# Designing a minibinder against a sigma-70 factor

The target is the DNA-directed RNA polymerase sigma-70 factor of *Agaribacter marinus*.

Target sequence: MDSMDGKLSSNVKHGWASNMEVSPSFEETIAQHHKMLEKIAATFEADSKLQQDLLQEILLSVWQALERFKGECAVKTYVYRVAYNRALNHVAKQSRIALHTEFEDDYSCWQPDPEQHTKGQQQLHQLLFAIRQLPIMQRQLVTLSLDGLSYDDISVITGLSKNNVGVKLSRAKKALRDVLIHNFGEK

Starting binder sequence: MQKLFNLGIKALAAKTAKEVKKVLKKAIKEAKKEIRKAKKAGDKMFERFAKEAYDAAVAFKNNPKDEDLKGDFLFKLVRAMLHSPP

This is the structural model for those sequences.
């Protein structure tokens, strides 16, 4: 191979030393997945203010975790794992807060979603409201499947074995059907 | 995609097999439109999910009293809705 860097020549391939031409993958990764991360936050938090806080926590967690990423799975799968772990911790935290706030009649984790002012998105809000009625682990499984992730990917994200994913996901899909029928089937 | 989702919900609320079939005929036509939109946009994931919703609608239409096919159609409809462009 040719010796010197130097620019030497654009016609000759030398060793590549600059990572700047690869672009920072962190920003591109987040930009590519931002809509997915918003959906995760909306699935696990109904209150718009707390939902924005959760999204920021997810983005920060993903940013920090990408420095530790070693290529053991697809970047998308790793981002899902980090984001869902943060969302699950958020729900657990909110459940403890609800247990300690006896004076308030409203608990954010079980309160119905407030009526939205946009009619064009009313169906999506009702759909998310229904999905939030699922127990937390079934909600995780069914939403990963709804995002098109394979049993292998779900196994990596959740830590469940592939056989266990199949059994628990089947149950989660049945629970989703019951919730959707209840919320959309009769009004 | 909202039109397809509305038709899917209407099929869920239908009280008779005849009404389910009638509504699902319309839903199948809308699913074909969504598949064409996905192909034109090059959106392979949405195209897959729209095709699966279409197939599930056909299966449910052919067996309108089958609760498993009803649930499968609903799951695939929800998945397509979540992945559709606005």
């Amino acid at each position: 191979m040719d010796s010197m860097d130097g620019k030497l020549s654009s016609n000759v391939k030398h060793g590549w030393a600059s990572n700047m031409e690869v672009s920072p993958s962190f920003e591109e990764t987040i930009a590519q997945h931002h809509k997915m991360l918003e959906k995760i936050a909306a699935t696990f938090e109904a209150d718009s203010k707390l939902q924005q806080d959760l999204l920021q926590e997810i983005l920060l967690s993903v940013w920090q975790a990408l420095e530790r990423f070693k290529g053991e799975c697809a970047v998308k799968t790793y981002v899902y794992r980090v984001a869902y772990n943060r969302a699950l911790n958020h729900v657990a935290k909110q459940s403890r807060i609800a247990l300690h706030t006896e004076f308030e009649d409203d608990y954010s984790c079980w309160q119905p979603d407030p009526e939205q002012h946009t009619k064009g998105q009313q169906q999506l809000h009702q759909l998310l409201f229904a999905i939030r009625q699922l127990p937390i682990m079934q909600r995780q499984l069914v939403t990963l499947s709804l995002d098109g992730l394979s049993y292998d990917d779900i196994s990596v994200i959740t830590g469940l074995s592939k056989n266990n994913v199949g059994v628990k996901l089947s149950r989660a899909k049945k629970a989703l059907r019951d919730v959707l029928i209840h919320n959309f089937g009769e009004k | 995609m909202q039109k397809l989702f509305n038709l899917g919900i209407k099929a869920l609320a239908a009280k008779t097999a005849k009404e389910v079939k009638k509504v699902l005929k319309k839903a199948i036509k809308e699913a074909k439109k969504e598949i064409r939109k996905a192909k034109k946009a090059g959106d392979k994931m949405f195209e897959r999910f729209a095709k699966e919703a279409y197939d599930a609608a056909v299966a449910f239409k052919n067996n309108p009293k089958d609760e498993d096919l009803k649930g499968d159609f609903l799951f695939k409809l929800v998945r397509a809705m979540l992945h559709s462009p606005p």

All structures and binding effects described here are predicted by computation, and none has been measured.

## Trial 1: L74Y and F75M

Changing L74Y and F75M together, in the binder's fourth helix, sharply decreases predicted affinity relative to the reference, the best design so far, which here is the starting binder. Originally L74 rests against target L180, and F75 against target V142, S145, L146 and K173. The variant has no reliable binding pose, and neither change can be blamed alone. Both are discarded.

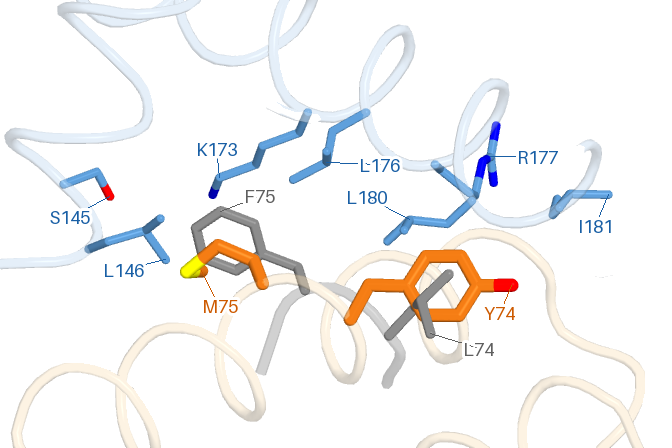
L74Y and F75M near target L146, K173 and L180, with old side chains gray, new ones orange and target residues blue. The close-ups each come from a single predicted structure, whose polar contacts are dashed; a bond that most other predictions lack is treated as absent in the text.

## Trial 2: F75R

On its own, F75R has a strongly negative predicted effect. The phenylalanine contacts a largely nonpolar patch around target V142 and L146, whereas the arginine variant cannot be placed with confidence. A positive charge is probably costly to bury there, especially beside target K173. The reference keeps F75.

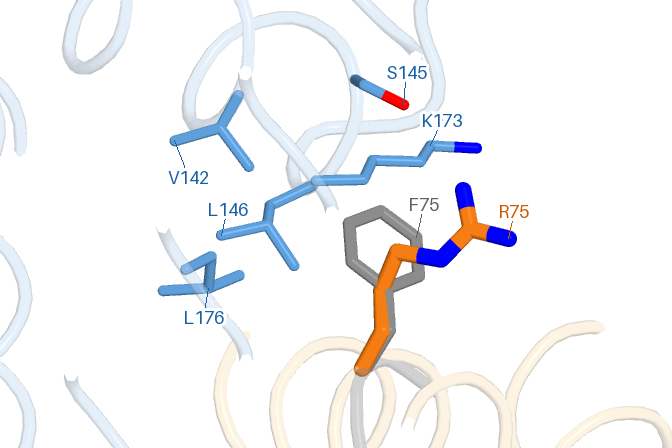
F75R, overlaid on the earlier design's pose, near target V142, S145, L146 and K173.

## Trial 3: E67K

The charge reversal E67K, in helix 4, leaves predicted affinity about the same and is not adopted. The glutamate only grazes target R177, and the lysine finds no lasting partner, so this charge seems to matter little in the starting design.

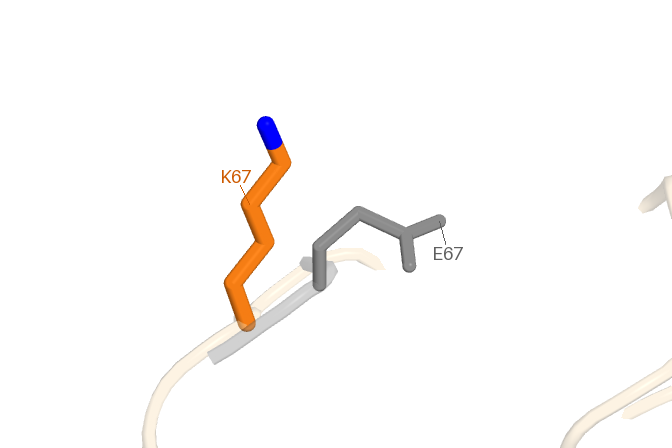
E67K, with no target residue close enough to be drawn.

## Trial 4: N6K

In helix 1, N6K has an essentially neutral predicted effect. The asparagine hydrogen-bonds to target Q123, which the lysine merely brushes. That bond appears dispensable, but with no gain from the change, N6 stays.

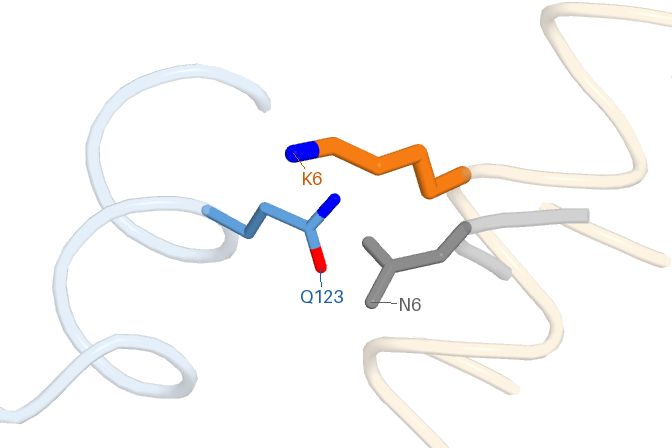
N6K beside target Q123.

## Trial 5: D72N and L74M

With D72N and L74M in helix 4, predicted affinity decreases steeply. In the reference, D72 has no persistent target contact, while L74 meets target L180. The variant yields no dependable pose and is dropped. Losing either the aspartate's charge or the leucine's branched shape could be responsible.

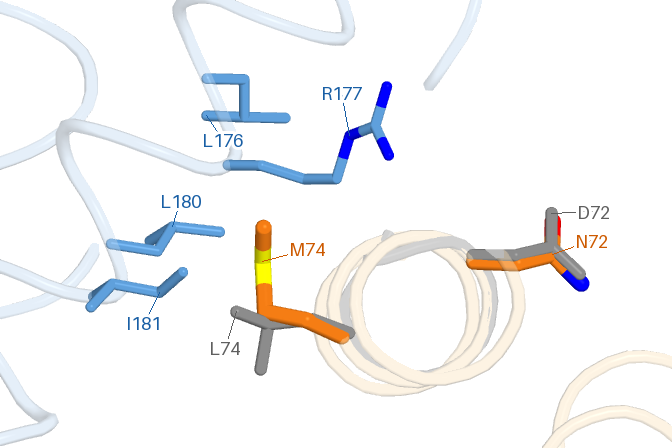
D72N and L74M, overlaid on the earlier design's pose, near target L176, R177, L180 and I181.

## Trial 6: F5Y

For F5Y, in helix 1, the predicted effect is negative. F5 lies against target Q123 and F184. Tyrosine retains only Q123, and binder I9 also loses its contact with target F184. The added hydroxyl may disturb this nonpolar cluster, with nothing in this design to compensate. F5 is retained.

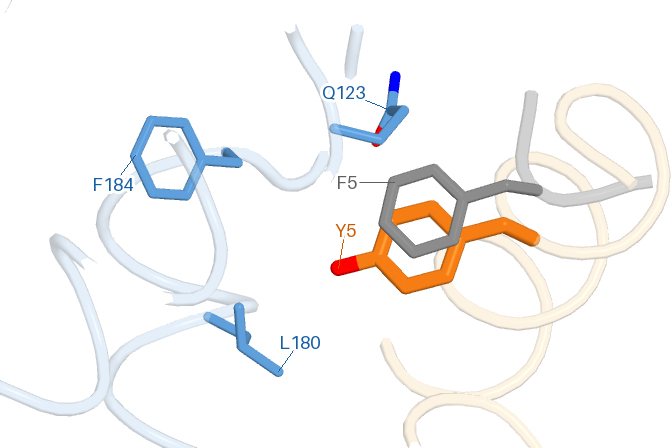
F5Y near target Q123, L180 and F184.

## Trial 7: D68L

D68L, in helix 4, greatly decreases predicted affinity and is rejected. Neither side chain touches the target consistently, yet the binder shifts. N6 loses its hydrogen bond to target Q123, while L74 and L82 part from target L180 and L127, respectively. Direct contacts do not explain the shift, though an exposed leucine might favor a different placement.

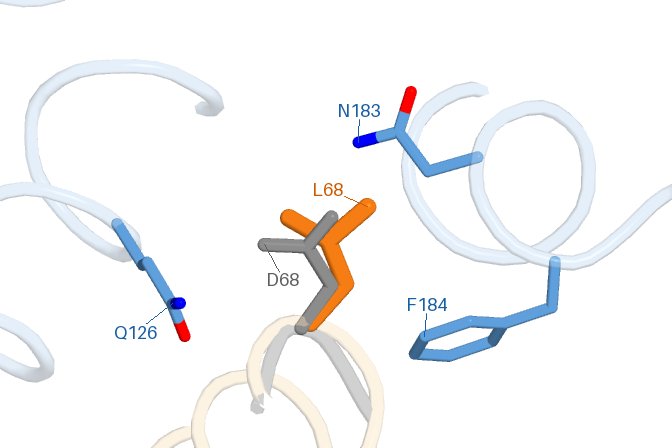
D68L, with the old binder overlaid on the new pose, near target Q126, N183 and F184.

## Trial 8: Q2Y

At the start of helix 1, Q2Y increases predicted affinity. The glutamine's hydrogen bond to the backbone of target G120 gives way to packing against target K119 and G120. Glycine leaves an open patch on a helix, which, together with the lysine's hydrocarbon stem, plausibly suits a flat ring. This variant becomes the reference.

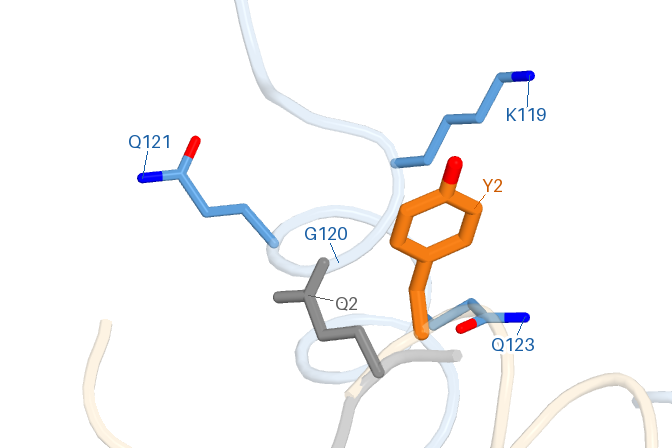
Q2Y near target K119, G120, Q121 and Q123.

## Trial 9: L12V and H83N

Combining L12V in helix 1 with H83N in helix 4 has a positive predicted effect. Valine settles against target I181, which leucine only skims in the reference. Asparagine trades the histidine's hydrogen bond to target D147 for bonds to target K39 and the backbone of target L146, as suits an amide that can both accept and donate. Binder Y2 meanwhile loses contact with target G120. Either change could account for the gain, and both join Q2Y in the reference.

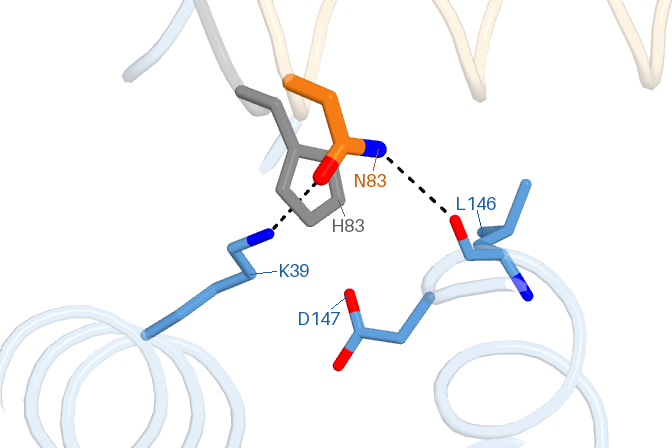
H83N near target K39, L146 and D147.

## Trial 10: F5Y

Repeated in the updated reference, F5Y leaves predicted affinity roughly unchanged. Tyrosine again keeps target Q123, this time giving up target L127 and F184. However, binder Y2, N6 and A13 gain packing against target G120, Q123 and G185, respectively, which may offset the loss. The same change can thus fare differently in different backgrounds. F5 stays.

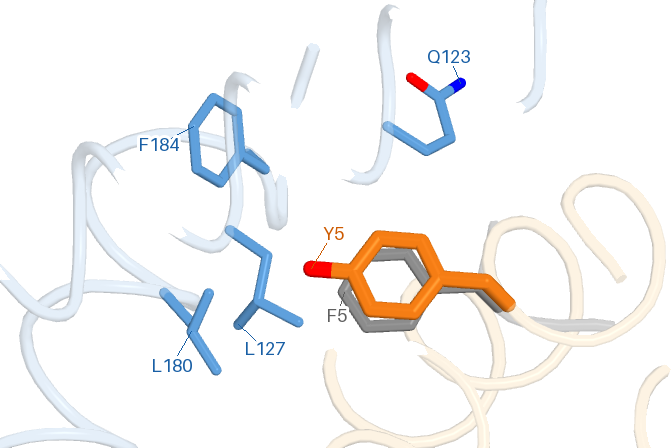
F5Y near target Q123, L127, L180 and F184.

## Trial 11: L82K

The predicted effect of L82K, in helix 4, is about neutral. Leucine contacts target L127, I131 and L146. Lysine keeps only L146 of these but forms a salt bridge with target D147, which plausibly makes up for the lost nonpolar contact. The reference is unchanged.

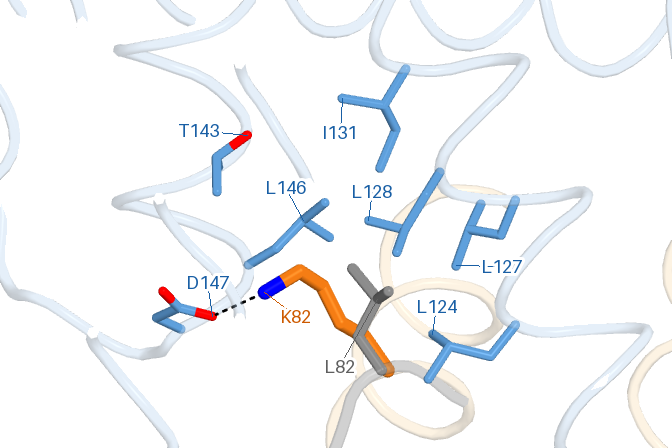
L82K near target L127, I131, L146 and D147.

## Trial 12: F75L and R79W

Together, F75L and R79W in helix 4 produce a large decrease in predicted affinity. L75 keeps target L146 and K173 but loses S145. W79 retains the arginine's packing against target L146, hydrogen-bonds to its backbone, and reaches target M36 and D147.

Elsewhere, binder I9, A13 and L74 gain contacts, but V12 leaves target I181, and V78 and L82 leave target L146. A smaller residue at 75 and a bulkier one at 79 may seat the helix less well, though their effects cannot be separated. Neither is kept.

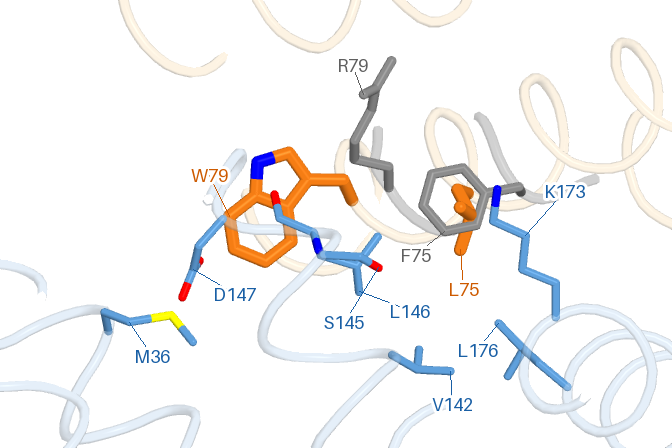
F75L and R79W near target M36, S145, L146, D147 and K173.

## Trial 13: V12I and R79L

When V12I is paired with R79L, the predicted effect is strongly negative. Isoleucine keeps target I181 and adds R177. L79 touches target L146 as arginine does, but binder L82 loses that residue. These modest differences do not explain so large a drop, and the pair is discarded.

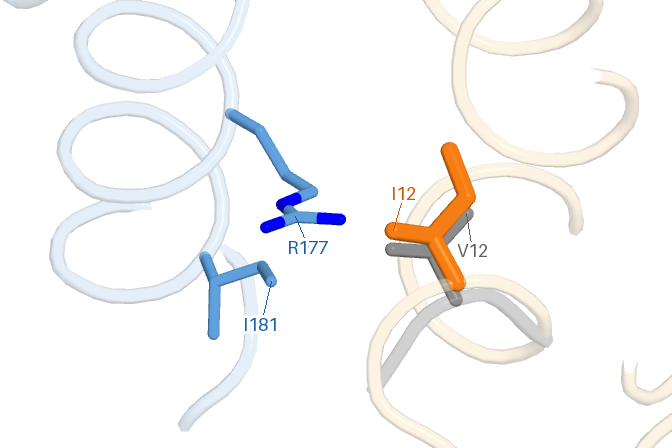
V12I near target R177 and I181.

## Trial 14: F75Y

F75Y decreases predicted affinity drastically. The reference phenylalanine sits against target S145, L146 and K173, while the variant has no trustworthy pose. Since tyrosine adds only a hydroxyl, the site probably lacks the room or the hydrogen-bond partner for a polar tip. F75 remains.

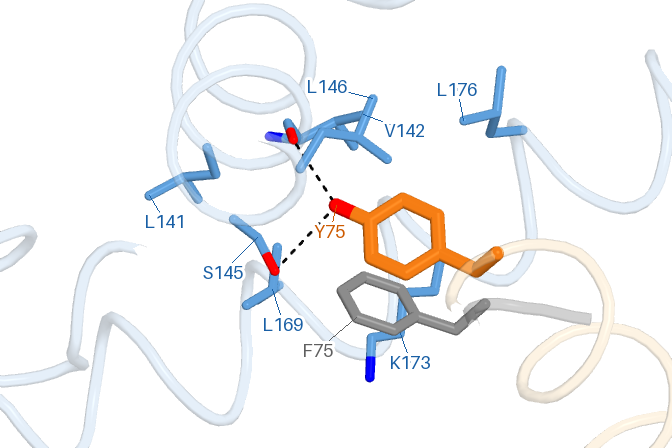
F75Y near target V142, S145, L146, L169 and K173.

## Trial 15: V12F

With V12F, predicted affinity holds about level, so V12 stays. The ring preserves the contact with target I181 and extends to target R177. This tolerance of bulk hints that R79L was the more damaging change in trial 13, without proving it.

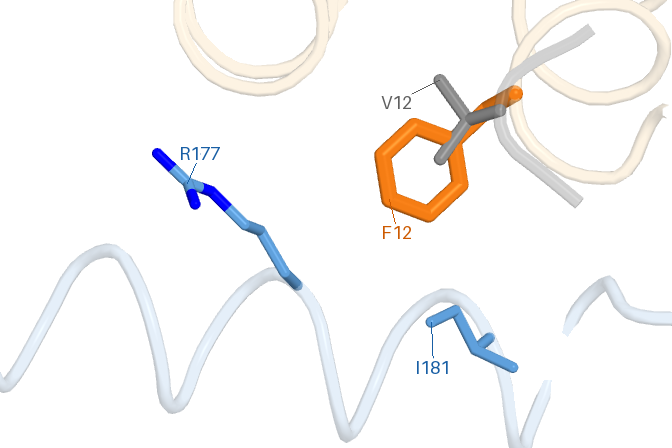
V12F near target R177 and I181.

## Trial 16: M81R

The helix 4 change M81R increases predicted affinity. Methionine lies against target Q123, L124 and L127. Arginine gives up L124, keeps L127, and hydrogen-bonds to target Q123 and the backbone of target G120. Binder F49, in helix 3, also gains contact with target G148. Arginine seems to suit this mixed surface, its stem covering the leucine while its tip meets polar groups. M81R enters the reference.

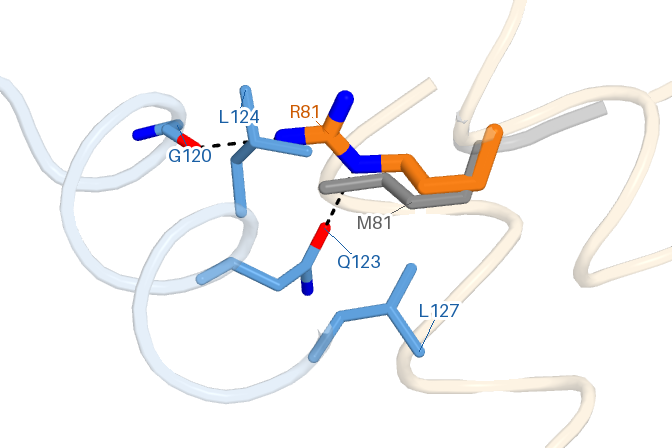
M81R near target G120, Q123, L124 and L127.

## Trial 17: L82F

L82F has little predicted effect and is not carried forward. Leucine touches target L127 and L146, whereas phenylalanine leaves L127, keeps L146, and reaches target K39, L128, I131 and T143. Binder P86 gains target Q121, but binder F5 loses target L127. The wider reach may simply balance the losses at L127.

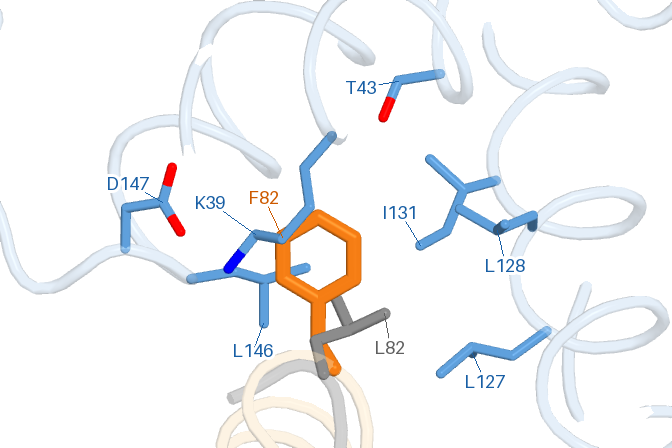
L82F near target K39, L127, L128, I131 and L146.

## Trial 18: F75W and R81M

For F75W combined with R81M, the predicted effect is severely negative. Tryptophan keeps target S145, L146 and K173 and adds V142. Methionine restores its earlier packing without the arginine's hydrogen bonds, and the backbone of binder Y2 loses its bond to target Q123. Undoing trial 16 probably explains part of the decrease. The larger ring may also fit poorly, but its effect is not isolated. Both changes are rejected.

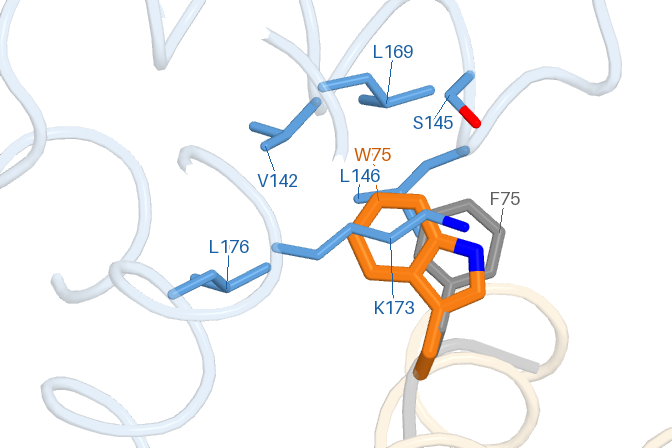
F75W near target V142, S145, L146 and K173.

## What the target wants from a binder

The best design overall is the reference from trial 16, carrying Q2Y, L12V, M81R and H83N. Its interface is confidently modelled, and its predicted affinity is far higher than the starting binder's.

Final binder sequence: MYKLFNLGIKAVAAKTAKEVKKVLKKAIKEAKKEIRKAKKAGDKMFERFAKEAYDAAVAFKNNPKDEDLKGDFLFKLVRARLNSPP

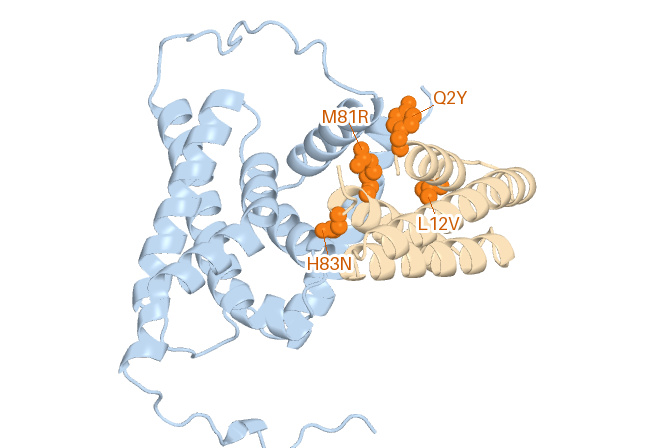
The final complex, with the target pale blue, the binder pale orange, and side chains that differ from the start as orange spheres.

The predictions favor a nonpolar core on binder helix 4, where L74, F75, V78 and L82 cover target L127, L146 and L180. Phenylalanine at 75 is the clearest preference, since every variant lacking it fares far worse. Position 82, by contrast, tolerates lysine or phenylalanine. On helix 1, F5 and I9 meet target F184, and a nonpolar residue at 12, valine or phenylalanine, meets target I181.

Around this core, the predictions favor tyrosine at binder position 2 against target K119 and G120, and arginine at 81 bonding to target G120 and Q123. Asparagine at 83 bonds to target K39 and the L146 backbone, although its predicted benefit is seen only together with L12V.

They argue against a charge or hydroxyl at binder position 75, and against leucine at 68, even though that position makes no steady contact. Tyrosine at 5 is neutral at best. Keeping L74 and R79 also looks prudent, though that evidence comes only from paired changes.